The starting design is a 72-residue helical minibinder that sits against an HNH endonuclease mainly through its first and fourth helices. All structures and binding effects here are computational predictions, not measurements.

Target sequence: MTDALFEIPDSERVPAAPAEQLTRGQRRQRLVDARIAASTHPLGYLPLHPQAAHGRDGDGLRCGSCRWRVTIRHHDRTYPKCHYPDHLGRHPRDTACESSDVRAWWPACHDHEEDPT

Starting design: QEREYRDFYAAVERIGNPAFFEYVLQALENGQPVDEEAFDRFGVDPMDADELIWLLRQSPELREALREYLEQ

Modelled complex:
């Protein structure tokens, strides 16, 4: 309900966007940063590699060098996913959702493997 | 090398914003941060922008590839 002050016409009323209203991409970025700050992998419950990088800067292993990180084309767009297999050869870390995208700079998880030579 | 270029072109394709690419190159050349305010200004997804910026910081060759792309 609007307050008792209805001084502006309805045609001119523009609701202010809440300052904390974030886009889906912004919420995702916040979650990624929070998980890294808490020393967890951005996909969620995955332990980090002992030599994982600690953020955007510095040395250490990252998902970008992982043999299991692949680029999947779906219709007209490409998506970076982790295809680390389960014991049946399925790819449970790759879902249909943006939340399963895996960025190159992210710290490596404990299943990290470099490309075979 | 091949991985870096594949990630780079995927990011360029997903963002598709030459004005943003010019802004980022200028900021990197001047040692200036590129932050969320810039992402909002150019209307780019911060997840894609963050990855492109990271790739460009790692590789002078990718920075040059982006400059050449823009000169088309």
């Amino acid at each position: 309900m609007t307050d008792a002050l209805f001084e502006i016409p309805d045609s001119e009323r523009v609701p202010a966007a809440p300052a904390e209203q974030l886009t889906r991409g912004q919420r995702r970025q916040r979650l990624v940063d929070a998980r890294i700050a808490a020393s967890t992998h951005p996909l969620g419950y995955l332990p980090l590699h002992p030599q994982a990088a600690h953020g955007r800067d510095g040395d250490g292993l990252r998902c970008g060098s992982c043999r299991w990180r692949v680029t999947i084309r779906h219709h007209d767009r490409t998506y970076p996913k982790c295809h680390y297999p389960d014991h049946l050869g399925r790819h449970p870390r790759d879902t249909a959702c943006e939340s399963s995208d895996v960025r190159a700079w992210w710290p490596a998880c404990h299943d990290h493997e470099e490309d075979p030579t | 090398q091949e991985r870096e270029y594949r990630d780079f072109y995927a990011a360029v394709e997903r963002i598709g914003n030459p004005a943003f690419f010019e802004y980022v190159l200028q900021a990197l050349e001047n040692g200036q941060p590129v932050d969320e305010e810039a992402f909002d200004r150019f209307g780019v997804d911060p997840m894609d922008a963050d990855e492109l910026i990271w790739l460009l910081r790692q590789s002078p060759e990718l920075r040059e590839a982006l400059r050449e792309y823009l000169e088309q």

On helix 4, Asp48, Asp50 and Glu51 form salt bridges with target arginines, while Trp54 lies against target Arg56, Arg62, Ala104 and Trp105. On helix 1, Arg3, Asp7 and Glu13 pair with target Asp115, Arg69 and Arg73, respectively. Each variant is built on the best design so far, the incumbent, and compared with it.

For Arg3Lys, Met47Glu, Glu51Asp and Arg57Lys, the model predicts greatly impaired binding. The variant cannot be placed reliably, so its contacts are unknown. Shortening Glu51 may strain its bridges to target Arg69 and Arg103, and lysine offers fewer hydrogen-bonding options than Arg3, but neither effect is isolated.

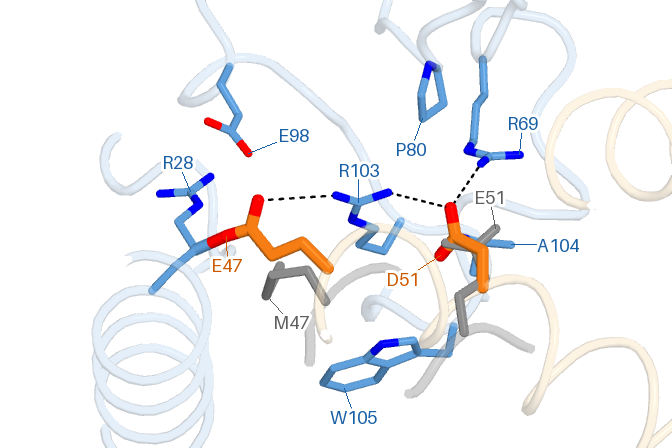
Met47Glu and Glu51Asp near target Arg28, Arg69 and Arg103, with old side chains gray, new ones orange and target residues blue. The close-ups each come from a single predicted structure, whose polar contacts are dashed; a bond that most other predictions lack is treated as absent in the text.

The interaction made by the Arg3His, Ala10Gln and Pro46Leu variant is predicted to lose strength. His3 hydrogen-bonds to target Asp115 but gives up arginine's salt bridge and its bond to the backbone of target Cys66. Gln10 gains a hydrogen bond to target Thr71 and Leu46 reaches target Gln29, apparently without compensating.

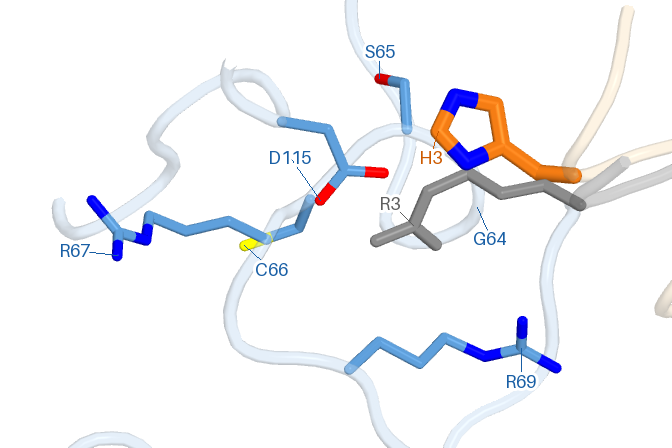
Arg3His beside target Ser65, Cys66 and Asp115.

The binder is altered by Gln1Ser and Asp40Asn. Its predicted grip tightens, and this variant becomes the incumbent. Position 1 makes no lasting contact in either form, and Asn40 hydrogen-bonds to target Gln26 just as aspartate does. A negative charge is gone, but the contacts do not explain the gain.

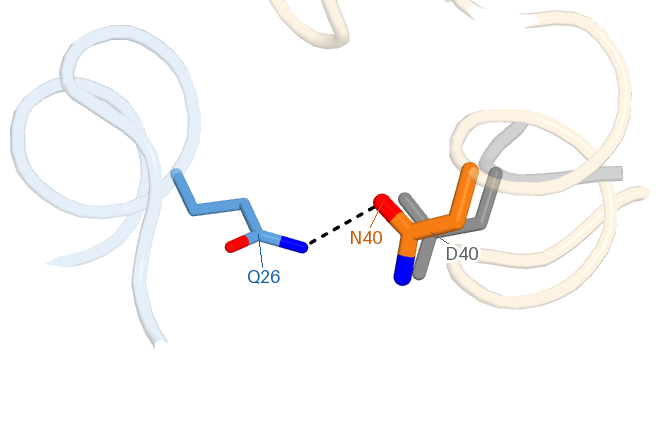
Asp40Asn beside target Gln26.

Assuming the binder acquires Asp7Asn, Ala19Glu and Glu68Gln, the complex is expected to be far less stable. No dependable binding mode emerges. Of these positions, only 7 has a steady partner in the incumbent, target Arg69. Asparagine cannot keep that salt bridge, although the mutations away from the interface could also be responsible.

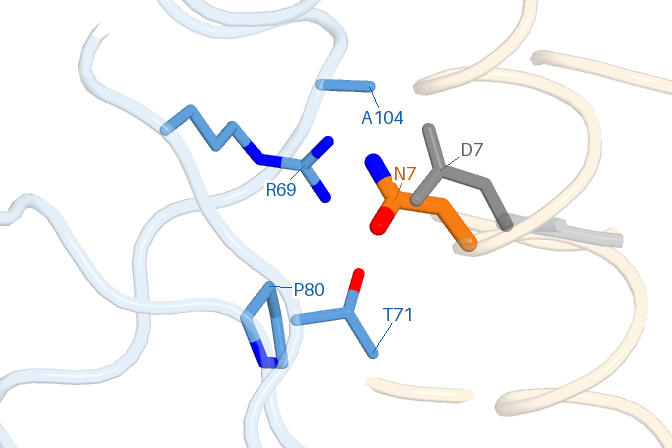
Asp7Asn, laid onto the incumbent's pose, near target Arg69 and Thr71.

Asp7Asn, Met47Glu and Gln58Arg, when placed in the incumbent, shift predicted binding sharply for the worse. They remove the charge that pairs with target Arg69 and replace a methionine resting on target Arg28, Gln29 and Arg103. With no trustworthy structure of the new complex, the cause remains open.

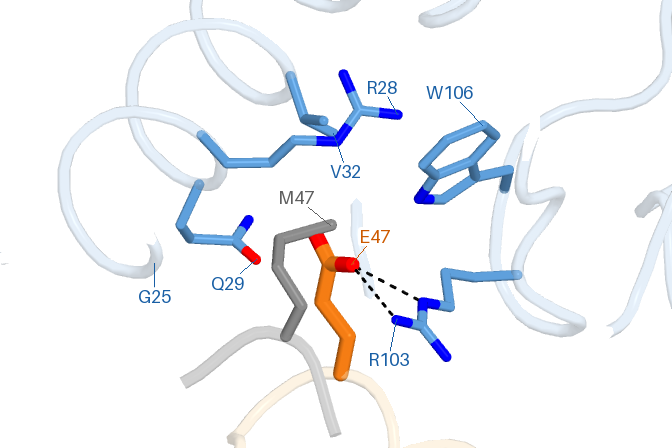
Met47Glu among target Arg28, Gln29 and Arg103.

The combination of Asp7Asn, Phe21Thr and Met47Glu is likely an improvement, and it is carried forward. Asn7 trades its salt bridge for hydrogen bonds to the backbone of target Arg69 and Thr71 and to that threonine's side chain. Glu47 still lies along target Arg28 and now pairs with its charge, while binder Glu36 and Asn40 lose contacts.

The new polar pairings plausibly help, yet the same two mutations fare badly alongside Gln58Arg. Thr21 has no steady target partner, so contacts alone cannot account for the reversal.

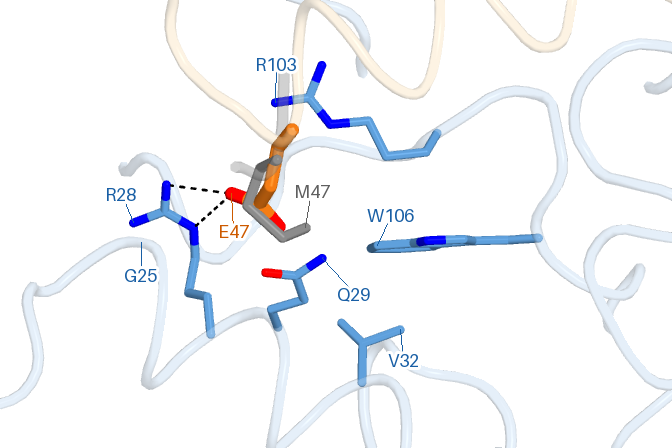
Met47Glu with target Arg28, Val32 and Arg103.

For Arg3Lys, Asn7Glu and Ala10Gly, the model predicts severely impaired binding. Lys3 keeps the bridge to target Asp115 but loses arginine's packing and its bond to the backbone of target Gly64. Glu7 exchanges asparagine's hydrogen bonds for a bridge to target Arg69. Gly10 loses most of alanine's contact with target Thr71 and Thr78, and may also destabilize the helix. Charge pairing alone seems insufficient here.

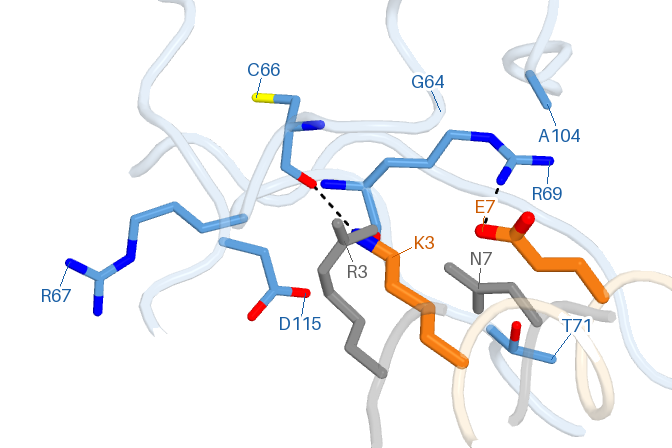
Arg3Lys and Asn7Glu near target Arg69, Thr71 and Asp115.

The modelled interaction of the Asn7His, Asp45Glu and Glu51Lys variant loses much of its strength. The binder finds no convincing position. In the incumbent, Glu51 bridges target Arg69 and Arg103 and bonds to the backbone of target Ala104, so a positive charge between those arginines is the likeliest problem.

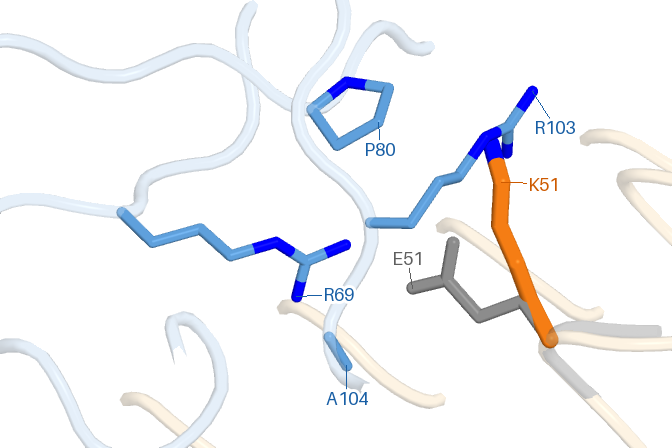
Glu51Lys, laid onto the incumbent's pose, near target Arg69, Arg103 and Ala104.

The binder is altered by Ser1Lys, Asp45Trp and Trp54Glu. Its predicted grip loosens greatly, and its placement becomes uncertain. Glutamate cannot reproduce the broad ring that Trp54 sets against target Arg56, Arg62, Ala104 and Trp105. Added bulk at position 45, or replacing the serine that bonds to target Asp115, may contribute.

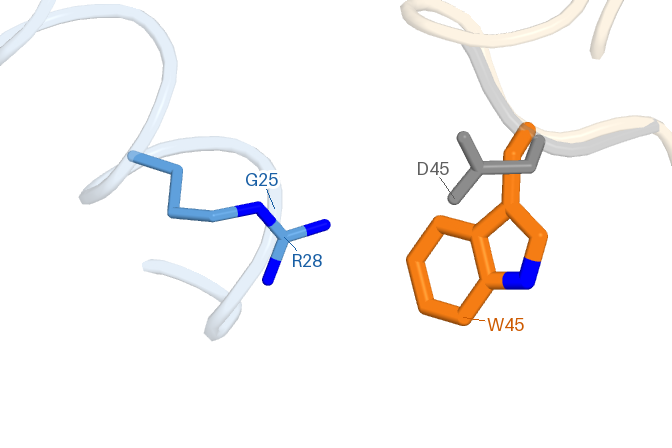
Asp45Trp, laid onto the incumbent's pose, near target Gly25 and Arg28.

If the binder acquires Arg3Gln, Asp48Leu and Asp50Glu, the complex is predicted to be much less stable. The new contacts cannot be assigned, but neutral residues at 3 and 48 cannot preserve the salt bridges to target Asp115 and Arg103. Glu50 retains the charge that pairs with target Arg56, making it the mildest change chemically.

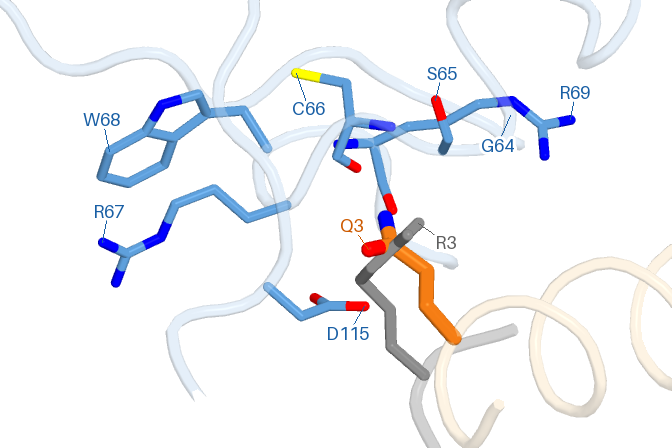
Arg3Gln, laid onto the incumbent's pose, near target Cys66, Arg67 and Asp115.

Glu4Tyr, Ala10Asn and Glu13Tyr, introduced into the incumbent, shift computed binding very unfavorably. No reliable arrangement is found. Tyr13 cannot replace glutamate's bridge to target Arg73, and Asn10 may crowd the spot where alanine meets target Thr71 and Thr78. Any relief of repulsion between binder Glu4 and target Asp115 appears outweighed.

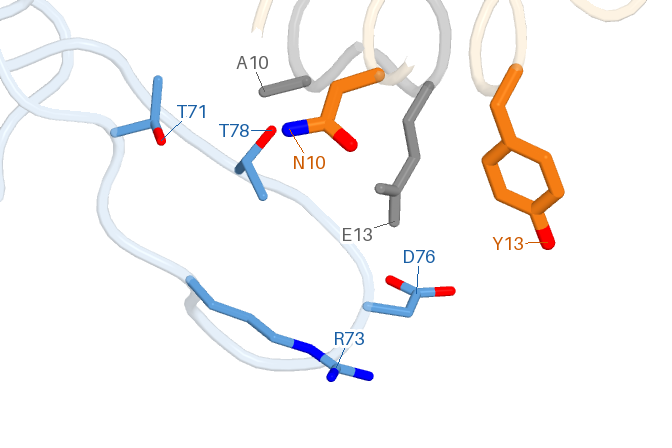
Ala10Asn and Glu13Tyr beside target Thr71, Arg73 and Thr78.

Together, Gln32Glu, Pro46Arg, Gln58Arg and Tyr69Arg are likely an improvement, and the variant becomes the incumbent. None of the replaced residues has a steady target contact in the preceding design. Arg46 now rests on target Gly25 and Gln26, and Arg58 reaches the backbone of target Arg56 with a hydrogen bond, despite the like charge of target Arg62 nearby. Binder positions 32 and 69 remain unengaged.

The reach of arginine may explain the gain, though Gln58Arg also appears in an earlier setback and cannot be credited alone.

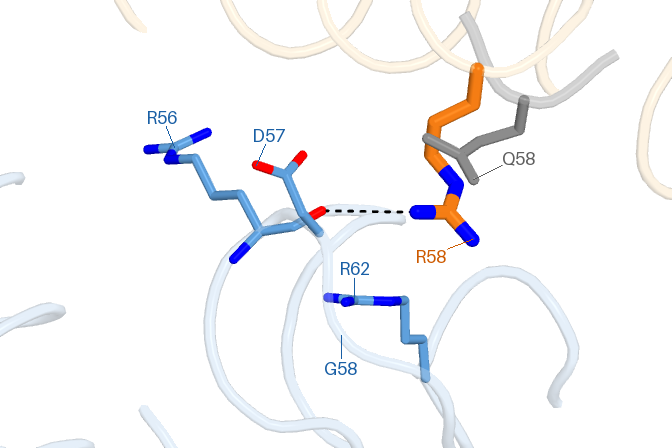
Gln58Arg near target Arg56, Asp57 and Arg62.

For Arg3His and Asp50Val, the model predicts greatly impaired binding. His3 touches only target Ser65, losing the bridge to target Asp115 and the backbone bonds to target Cys66, Arg67 and Arg69. Val50 gives up the bridge to target Arg56 and meets target Phe6 as the binder shifts. Losing polar anchors on both helices probably explains the drop.

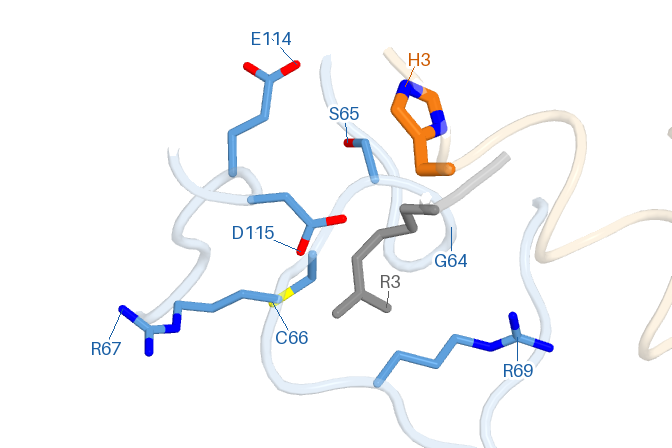
Arg3His with target Ser65, Cys66, Arg67 and Asp115.

The interaction made by the Arg3Met, Glu47Phe and Asp48His variant is computed to be far weaker than the incumbent's. Met3 keeps some packing but none of arginine's polar bonds. Phe47 spreads across target Arg28, Val32, Arg103 and Trp106 at the cost of glutamate's salt bridges. His48 swaps a bridge to target Arg103 for a hydrogen bond to target Glu98. The extra nonpolar contact seems a poor exchange for these charge pairs.

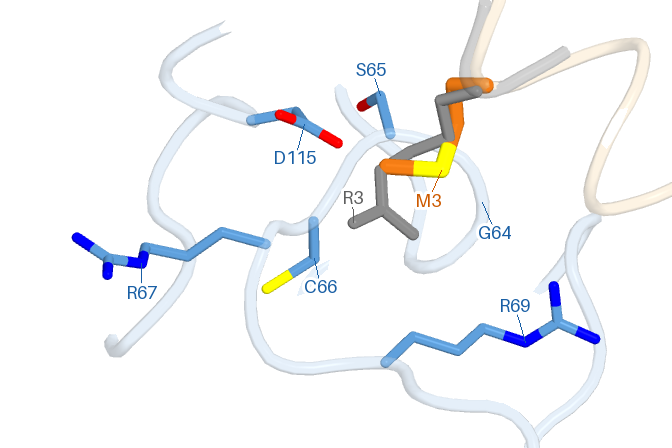
Arg3Met beside target Ser65, Cys66 and Asp115.

The binder is altered by Glu36Asp, Glu51Asp and Arg58Gln. Its modelled grip becomes much looser. Gln58 loses the backbone bond to target Arg56, and position 36 loses only a glancing contact. Asp51 bridges target Arg69 and Arg103, but the binder moves and Arg3 surrenders contacts with target Ser65 and Arg67. The shorter acid may pull the binder out of register, although these modest changes do not fully explain so large a drop.

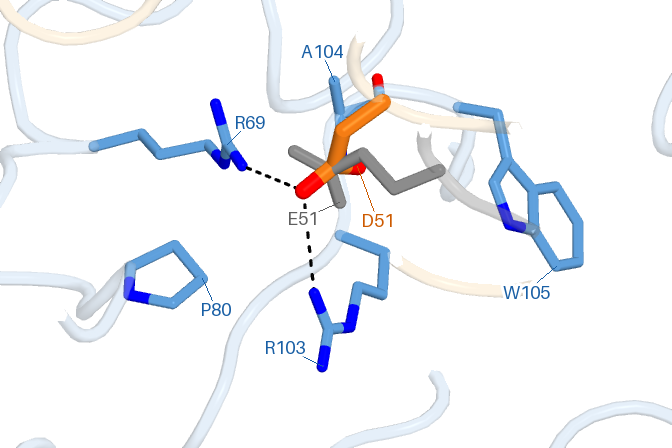
Glu51Asp among target Arg69, Arg103 and Ala104.

Assuming the binder acquires Asp45Trp, Arg46His, Trp54Gln and Arg58Tyr, the complex is expected to be far less stable. Its geometry is unresolved. The mutations remove the Trp54 ring and replace both side chains that bond to the backbone of target Arg56. Losing that ring is a plausible cause, but both variants that remove it also carry Asp45Trp, so the effects cannot be separated.

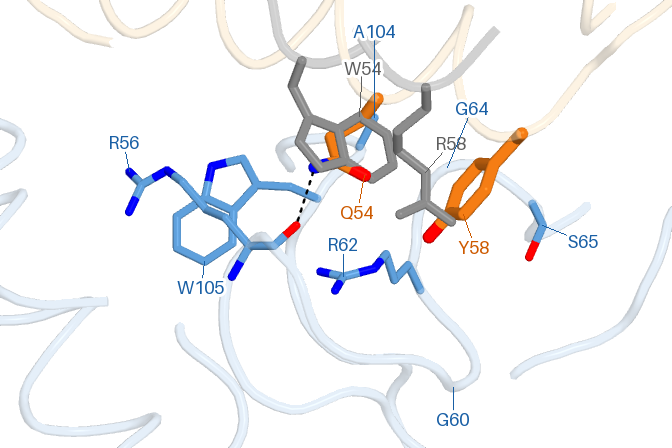
Trp54Gln and Arg58Tyr near target Arg56, Arg62 and Trp105.

Asp48Gly and Glu51Gly, when placed in the incumbent, shift predicted binding strongly for the worse. The model no longer settles on a placement. Glycine removes the acids that bridge target Arg103 and Arg69, and two glycines about a turn apart may also loosen helix 4.

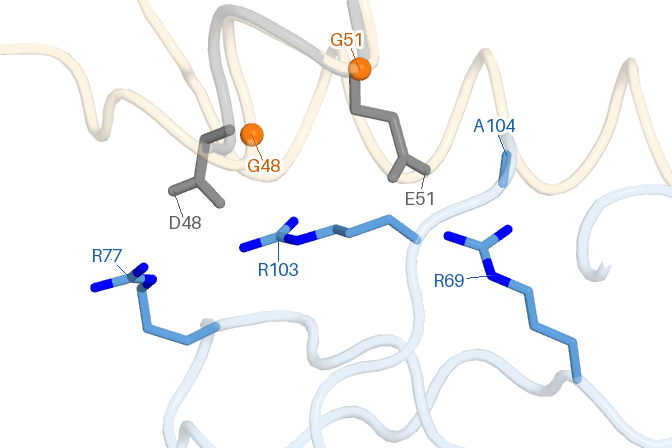
Asp48Gly and Glu51Gly, laid onto the incumbent's pose, near target Arg69 and Arg103.

The best design overall carries Gln1Ser, Asp7Asn, Phe21Thr, Gln32Glu, Asp40Asn, Pro46Arg, Met47Glu, Gln58Arg and Tyr69Arg. It is predicted to bind far better than the starting design, with a confidently modelled interface.

Final design: SEREYRNFYAAVERIGNPAFTEYVLQALENGEPVDEEAFNRFGVDREDADELIWLLRRSPELREALRERLEQ

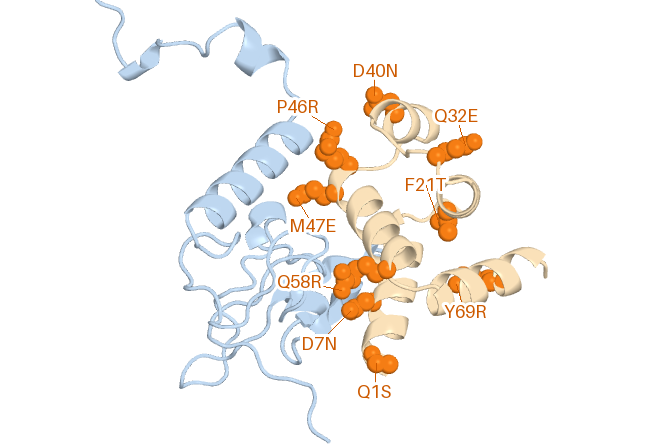
The final complex, with the target pale blue, the binder pale orange and side chains that differ from the start as orange spheres.

The predictions favor an acidic face on helix 4 to meet this target's arginines: Glu47 for target Arg28 and Arg103, Asp48 for target Arg103, Asp50 for target Arg56, and the full length of Glu51 for target Arg69. Beside these, they favor a large aromatic residue, Trp54, and accommodate arginines at 46 and 58. On helix 1, they favor Arg3, which combines backbone hydrogen bonds with a bridge to target Asp115, along with a hydrogen-bonding Asn7, a small Ala10, and Glu13 opposite target Arg73.

Every variant changes several positions, so these preferences are inferences, and the same mutation can appear in both a gain and a loss. Within that limit, the predictions argue against replacing Arg3 or Trp54, shortening Glu51 or reversing its charge, trading the paired acids for nonpolar side chains, and putting glycine into the contact helices.